Substitutions in an antibody Fv directed at Q0ATU2

The target is the protein with UniProt accession Q0ATU2: MLDKKARIRTSREYRNVFEKGKRLSGRFLIIYYVENALDNNRFGFITNKKIGMAVIRNRIKRQLRAIVREYQGQVKNKHDIVLVARAGIGKSSFEGMEKDYIAIMKKAGLFARNANKID

The starting Fv, numbered sequentially along each chain, is: VH: QVQLVQSGAEVKKPGASVKVSCKASGYTFTSYDINWVRQATGQGLEWMGWMNPYSGNTGYAQKFQGRVTMTRNTSISTAYMELSSLRSEDTAVYYCARDLSYYETSYFDYWGQGTTVTVSS VL: QSVLTQPPSVSAAPGQKVTISCSGSSSNIGDNYVSWYQQLPGTAPKLLIYDNDKRPSGIPDRFSGSKSGTSATLGITGLQTGDEADYYCGTWDYSLSAEYVFGGGTKLTVL

The predicted pose of the binder on its target:
Amino acid sequence: MLDKKARIRTSREYRNVFEKGKRLSGRFLIIYYVENALDNNRFGFITNKKIGMAVIRNRIKRQLRAIVREYQGQVKNKHDIVLVARAGIGKSSFEGMEKDYIAIMKKAGLFARNANKID
Amino acid sequence: QVQLVQSGAEVKKPGASVKVSCKASGYTFTSYDINWVRQATGQGLEWMGWMNPYSGNTGYAQKFQGRVTMTRNTSISTAYMELSSLRSEDTAVYYCARDLSYYETSYFDYWGQGTTVTVSS
Amino acid sequence: QSVLTQPPSVSAAPGQKVTISCSGSSSNIGDNYVSWYQQLPGTAPKLLIYDNDKRPSGIPDRFSGSKSGTSATLGITGLQTGDEADYYCGTWDYSLSAEYVFGGGTKLTVL
């Protein structure tokens, strides 16, 4: 479900989101988001090196991608969204990350109004 | 521009605690972690830990776990490092330094001027 | 005993070049970008090289960095007496938990 078109791929694309986007923080995640000029959403994932080695950071990225896939049908289109894993995320569960993502995305108003998922 | 200005020199007795401050200016305080690094006279740099000013989360070097506490006051853009149960080997210059909180970086781009802490009986 | 190993000292004449090595392992240099810091006598460290080979604004191009495998190298050409300083490599280390580590430092003397 997260194909190449739904990914933020270049450092310039990431920097645009960080510089021009809005920021909201949760317990384990920070999101940055900005409207794009596309017909679709794009997602990016950043892990902090303080979390651990690359294998641990890559596992967390895979878990966050799975969470994003689960809920991407509820996300308003035309946004670039970067999920930044906070240093404490290594101590969280998958369910903890998922709850944090849902809460942040609701607070940001990024879920479509008529497509809410029951928690 | 970006500045980290630290509190003045301290003289302490063994067993006491010291709290060093680091006031940030010229950037968004909550977007960068504050790291603490010390250097004994004639010695190398020794990393002590990081503190995220947005959340207050910390990560301490194992050597200092249990003796160090890193905190902040975001309303005045100031970070603090407190080291307890001081010994003579804690005599050093203590630096604060920043790194980017959320991007994959392995460097400290700005440093405070240093705070000399002397522990003597 | 530093996790990152640097020569304790290097020296060369003005105008010459030197290299400073930083030797680590797969749990630090092998997994991460390396930074270099310059510490002039009596001053705080200053970022000299980041992300293995990049210079911050204001650092002249006679300073260079590279990384190969588990080792990093700082190169300095056109040596000046003002380059006399201590030089440290730094990166994250994951051998126990995530801790930042510096090399032991290299004193550069310009003769």

All structures and outcomes here are computed rather than measured, so read every effect on binding as a prediction.

1. The first round makes H:Tyr32Trp and L:Tyr94Ser (H: and L: mark the heavy and light chains; target residues have no prefix). Neither tyrosine has assignable contacts, because the starting Fv cannot be placed reliably on the target. By the score, the variant is just as poor. Its placement is also uncertain, and the starting design remains the baseline.

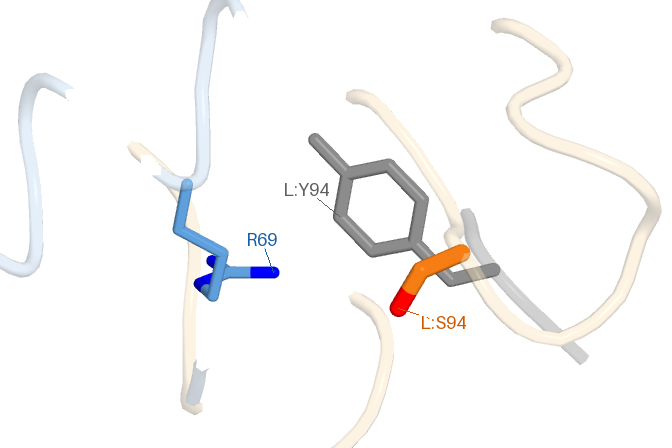
L:Tyr94Ser near target Arg69, with the earlier binder overlaid on the new pose, the old side chain gray, the new one orange and target residues blue. Throughout, dashed lines are the polar contacts of just the one model drawn; the discussion ignores those that don't recur across predictions.

2. H:Ser101Phe, in CDR-H3, is paired with L:Tyr94Ser, again with no dependable contacts for the old residues. Computed binding stays equally poor. No convincing interface emerges, and neither substitution is kept.

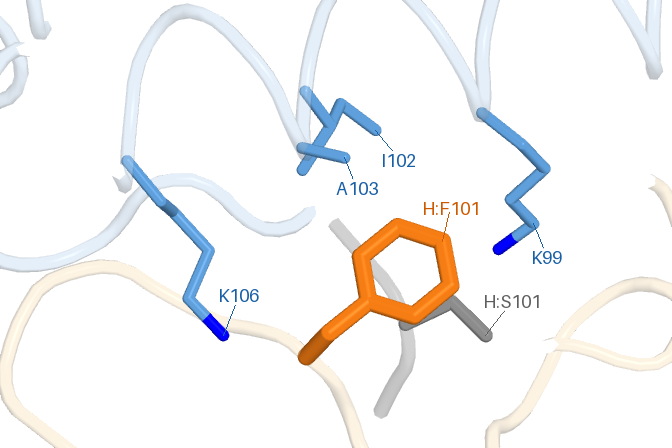
H:Ser101Phe with target Lys99, Ile102, Ala103 and Lys106, the earlier binder overlaid on the new pose.

3. H:Ser31Gly in CDR-H1 and H:Asn57Tyr in CDR-H2 accompany L:Tyr94Ser in CDR-L3, all at positions without established partners. The result is a large predicted gain, and this variant becomes the baseline. In the now well-defined complex, H:Gly31 makes backbone hydrogen bonds to Arg23 and Ser25, H:Tyr57 rests against Phe28, Gly88 and Lys91, and L:Ser94 meets Lys49. Glycine's flexibility may help its loop settle against the target strand while tyrosine adds contact surface, but the individual contributions cannot be separated.

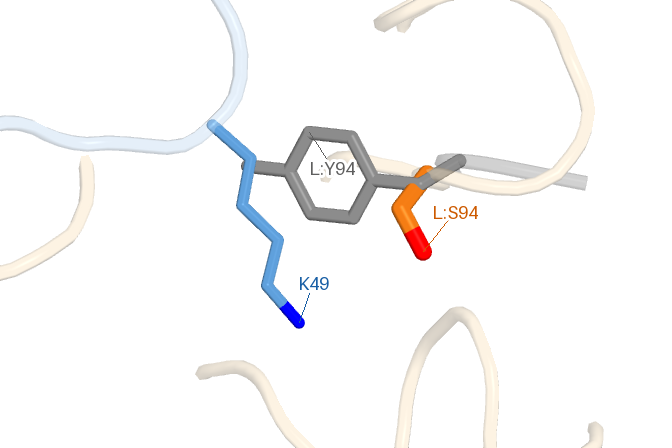
L:Tyr94Ser beside target Lys49, the earlier binder overlaid on the new pose.

4. H:Leu100Tyr replaces a leucine that grazes Arg23 and Tyr32, and H:Tyr103Phe alters a ring lying against Ser11, Tyr14, Arg15 and Ile46. Computed binding is essentially unchanged, so the baseline stands. Both new residues keep the old contacts, which suggests that the ring at H:103 matters more than its hydroxyl.

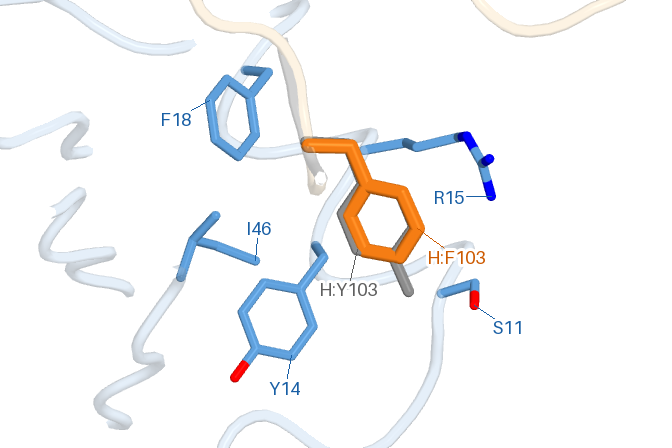
H:Tyr103Phe among target Ser11, Tyr14, Arg15, Phe18 and Ile46.

5. This round combines H:Gly31Ser, H:Tyr57Asn and H:Thr105Tyr. In the baseline, the glycine bonds to Arg23 and Ser25, the tyrosine covers Phe28, Gly88 and Lys91, and the threonine just reaches Asn48. Computed binding goes down sharply, and the variant is set aside. It no longer has a reliable placement, which could reflect the two reversions, the added bulk at H:105, or both.

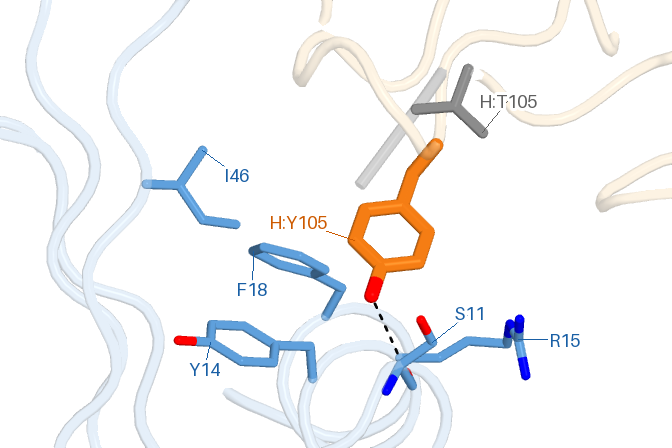
H:Thr105Tyr with target Ser11, Tyr14, Arg15, Phe18 and Ile46, the earlier binder overlaid on the new pose.

6. H:Gly31Ser and H:Tyr57Asn recur, now with H:Leu100Thr at the leucine that brushes Arg23 and Tyr32. This combination is far inferior by the score and is dropped. Again the model finds no dependable complex. The reversions shared with round 5 are the simplest explanation, although threonine may contribute.

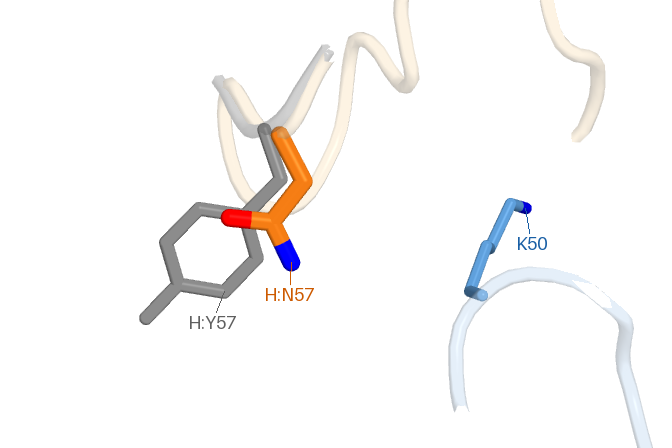
H:Tyr57Asn with target Lys50, the earlier binder overlaid on the new pose.

7. H:Asp99Glu, which lengthens a side chain salt-bridged to Lys50, joins H:Gly31Ser and H:Tyr57Asn. A large predicted loss follows, leaving the baseline in place. This time the contacts can be read: H:Glu99 keeps the salt bridge and H:Ser31 keeps the backbone hydrogen bonds. However, H:Asn57 only skims Gly88 and Lys91, and H:Asn52 loses its packing against Arg86. A looser CDR-H2 is therefore a plausible cause.

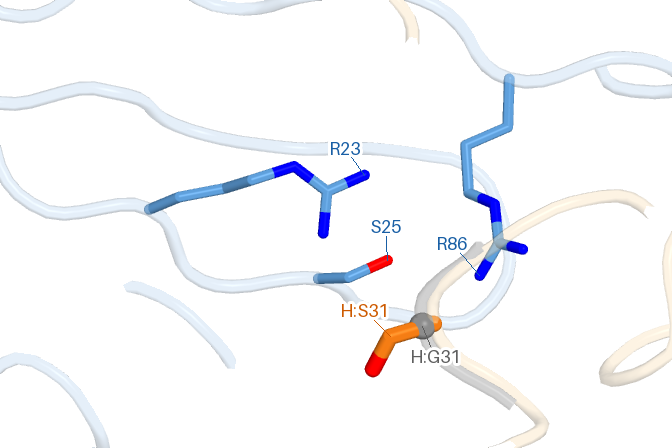
H:Gly31Ser with target Arg23, Ser25 and Arg86.

8. H:Tyr57Glu replaces the ring lying on Phe28, Gly88 and Lys91, and H:Ser101Asp replaces a serine with a backbone hydrogen bond to Tyr32. The pair is expected to help slightly and enters the baseline. H:Glu57 still meets Gly88 and Lys91, so an aromatic ring appears dispensable there. H:Asp101 retains the backbone bond and adds a hydrogen bond to Asn48, a salt bridge to Lys50 and contact with Val84. Negative charge probably suits this surface, which is rich in lysine and arginine.

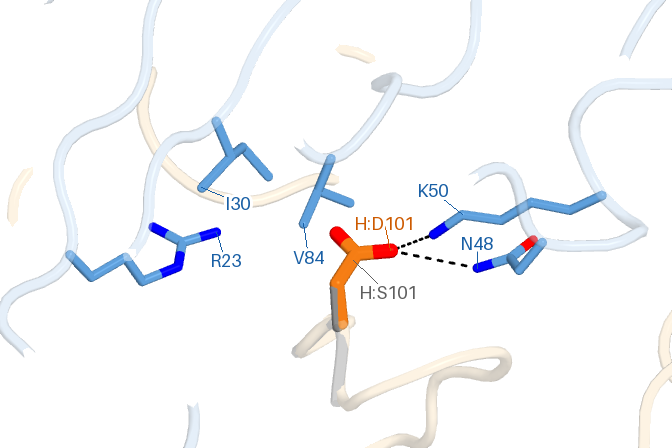
H:Ser101Asp among target Arg23, Ile30, Asn48, Lys50 and Val84.

9. L:Lys54Arg exchanges a CDR-L2 lysine that sits near the similarly charged Arg15. The predicted effect is neutral, and lysine stays. Arginine forms a salt bridge with Glu19 but remains close to Arg15, while other contacts come and go across the interface. The lingering repulsion and these shifts may leave little net benefit.

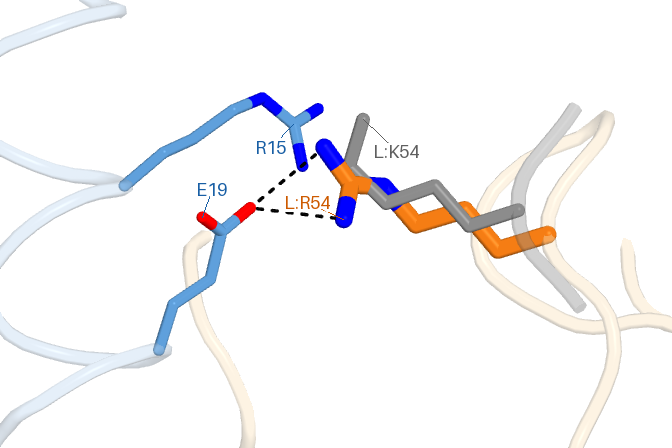
L:Lys54Arg with target Arg15 and Glu19.

10. H:Leu100Tyr is combined with H:Asp101Ser. The leucine lightly contacts Arg23 and Tyr32, and the aspartate engages Tyr32, Asn48, Lys50 and Val84. Together the substitutions are predicted to destabilize the complex greatly, and both are discarded. H:Tyr100 and H:Ser101 make only glancing contacts, and H:Ser106 loses its hydrogen bond to Lys50. Since H:Tyr100 is tolerated in round 4, the missing carboxylate is the likelier cause.

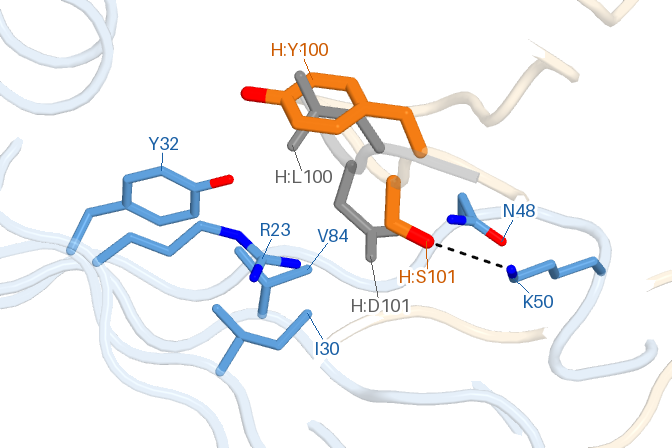
H:Asp101Ser and H:Leu100Tyr with target Arg23, Ile30, Tyr32, Asn48, Lys50 and Val84.

11. H:Glu57Asp, H:Leu100Tyr, L:Lys54Arg and L:Ser94Asp arrive together. Beforehand, the glutamate lies against Gly88 and Lys91, the leucine grazes Arg23 and Tyr32, the lysine neighbors Arg15, and the serine touches Lys49. Computed binding holds about level, and the baseline is retained. L:Asp94 forms salt bridges with Lys49 and Arg57, and L:Arg54 with Glu19, but H:Tyr100 makes little contact and the shorter H:Asp57 scarcely reaches its neighbors. Gains and losses may cancel.

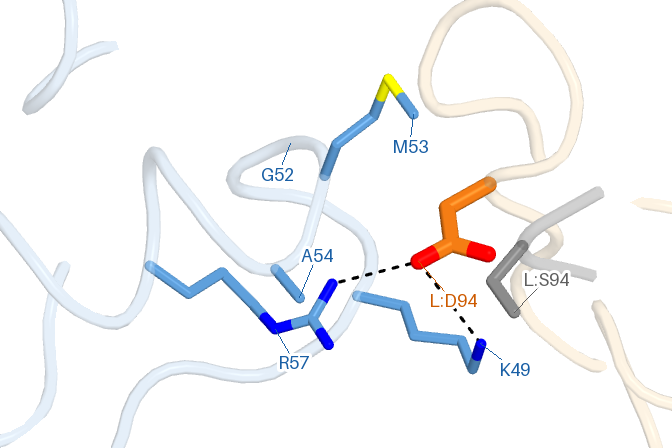
L:Ser94Asp with target Lys49, Gly52, Met53, Ala54 and Arg57.

12. H:Gly31Ser, H:Glu57Asn and H:Asp101Ala change the glycine bonded to Arg23 and Ser25, the glutamate on Gly88 and Lys91, and the aspartate paired with Lys50. The set is expected to hurt badly and is not carried forward. No trustworthy placement remains. Repeating the reversions of rounds 5 to 7 while removing negative charge probably costs too much at once.

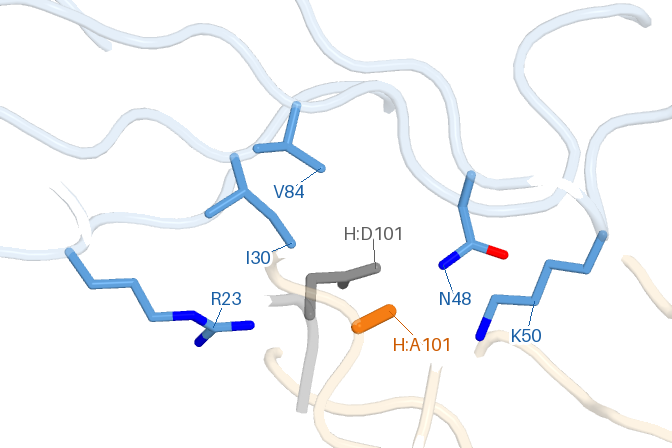
H:Asp101Ala among target Arg23, Ile30, Asn48, Lys50 and Val84.

13. H:Ser55Ala removes the hydroxyl from a CDR-H2 residue resting on Arg27. By the score the two designs are comparable, so serine remains. Alanine preserves that contact while nearby interactions rearrange, suggesting that the hydroxyl contributes little.

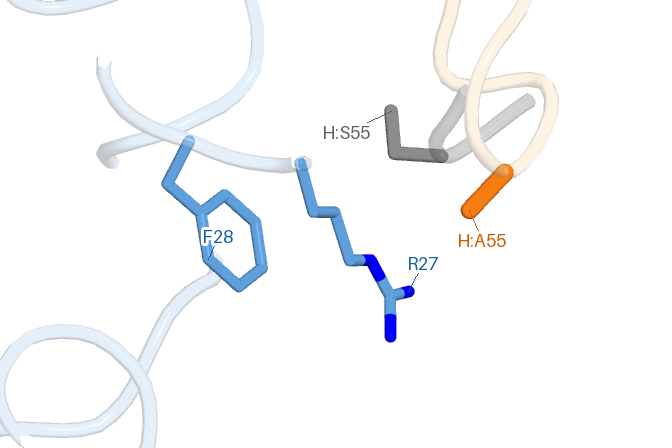
H:Ser55Ala beside target Arg27 and Phe28.

14. L:Asp53Asn, L:Ser94Asp and L:Leu96Pro alter the light chain. Of the old residues, only the serine contacts the target consistently, at Lys49. Computed binding goes up slightly, and all three join the baseline. L:Asp94 forms salt bridges with Lys49 and Arg57, L:Pro96 brushes Met53, and L:Asn53 has no lasting partner. Elsewhere, H:Asp101 gains a salt bridge to Arg23 and loses its hydrogen bond to Asn48. The new charge pairs may explain the gain, but L:Asp94 also appears in the neutral round 11 and is never tested alone.

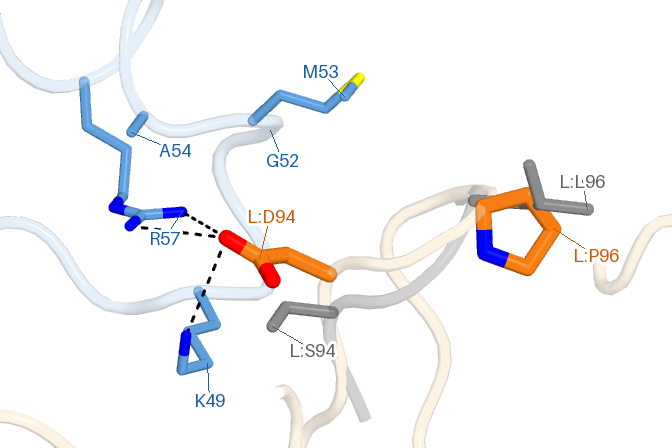
L:Ser94Asp and L:Leu96Pro with target Lys49, Gly52, Met53, Ala54 and Arg57.

The best design overall comes from round 14 and is far superior to the start by the score, with a confidently modeled interface. It carries H:Ser31Gly, H:Asn57Glu, H:Ser101Asp, L:Asp53Asn, L:Tyr94Asp and L:Leu96Pro.

Its sequence is: VH: QVQLVQSGAEVKKPGASVKVSCKASGYTFTGYDINWVRQATGQGLEWMGWMNPYSGETGYAQKFQGRVTMTRNTSISTAYMELSSLRSEDTAVYYCARDLDYYETSYFDYWGQGTTVTVSS VL: QSVLTQPPSVSAAPGQKVTISCSGSSSNIGDNYVSWYQQLPGTAPKLLIYDNNKRPSGIPDRFSGSKSGTSATLGITGLQTGDEADYYCGTWDDSPSAEYVFGGGTKLTVL

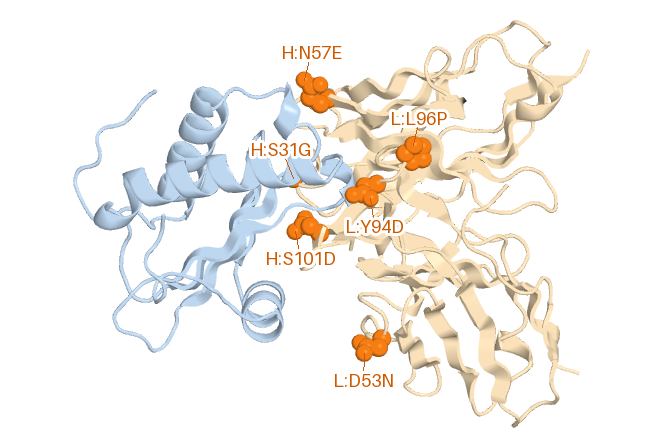
The whole final complex, with the target pale blue, the binder pale orange and side chains that differ from the start as orange spheres.

Against this target, the predictions favor carboxylates placed within reach of basic residues. Aspartate at H:101, near Arg23, Tyr32 and Lys50, has the best support. In the final model, H:Asp33 also pairs with Lys50 and Arg86, H:Asp99 with Lys50, L:Asp31 with Lys49, L:Asp94 with Lys49 and Arg57, and L:Asp51 with Arg15. Aromatic side chains supply much of the packing: H:Tyr102 and H:Tyr103 cover the helix around Arg15, H:Trp50 and H:Tyr54 lie on target loops, and L:Trp92 meets Asn48 and Lys50. Most of these positions are never varied, so their roles rest on modeled contacts alone.

The predictions also favor glycine at H:31 together with a side chain at H:57 long enough to lie against Gly88 and Lys91, such as glutamate or tyrosine. They disfavor combining H:Ser31 with H:Asn57, and both variants that remove the H:101 carboxylate show large predicted losses. An extra salt bridge does not guarantee a predicted gain, as L:Arg54 shows beside the like charge of Arg15.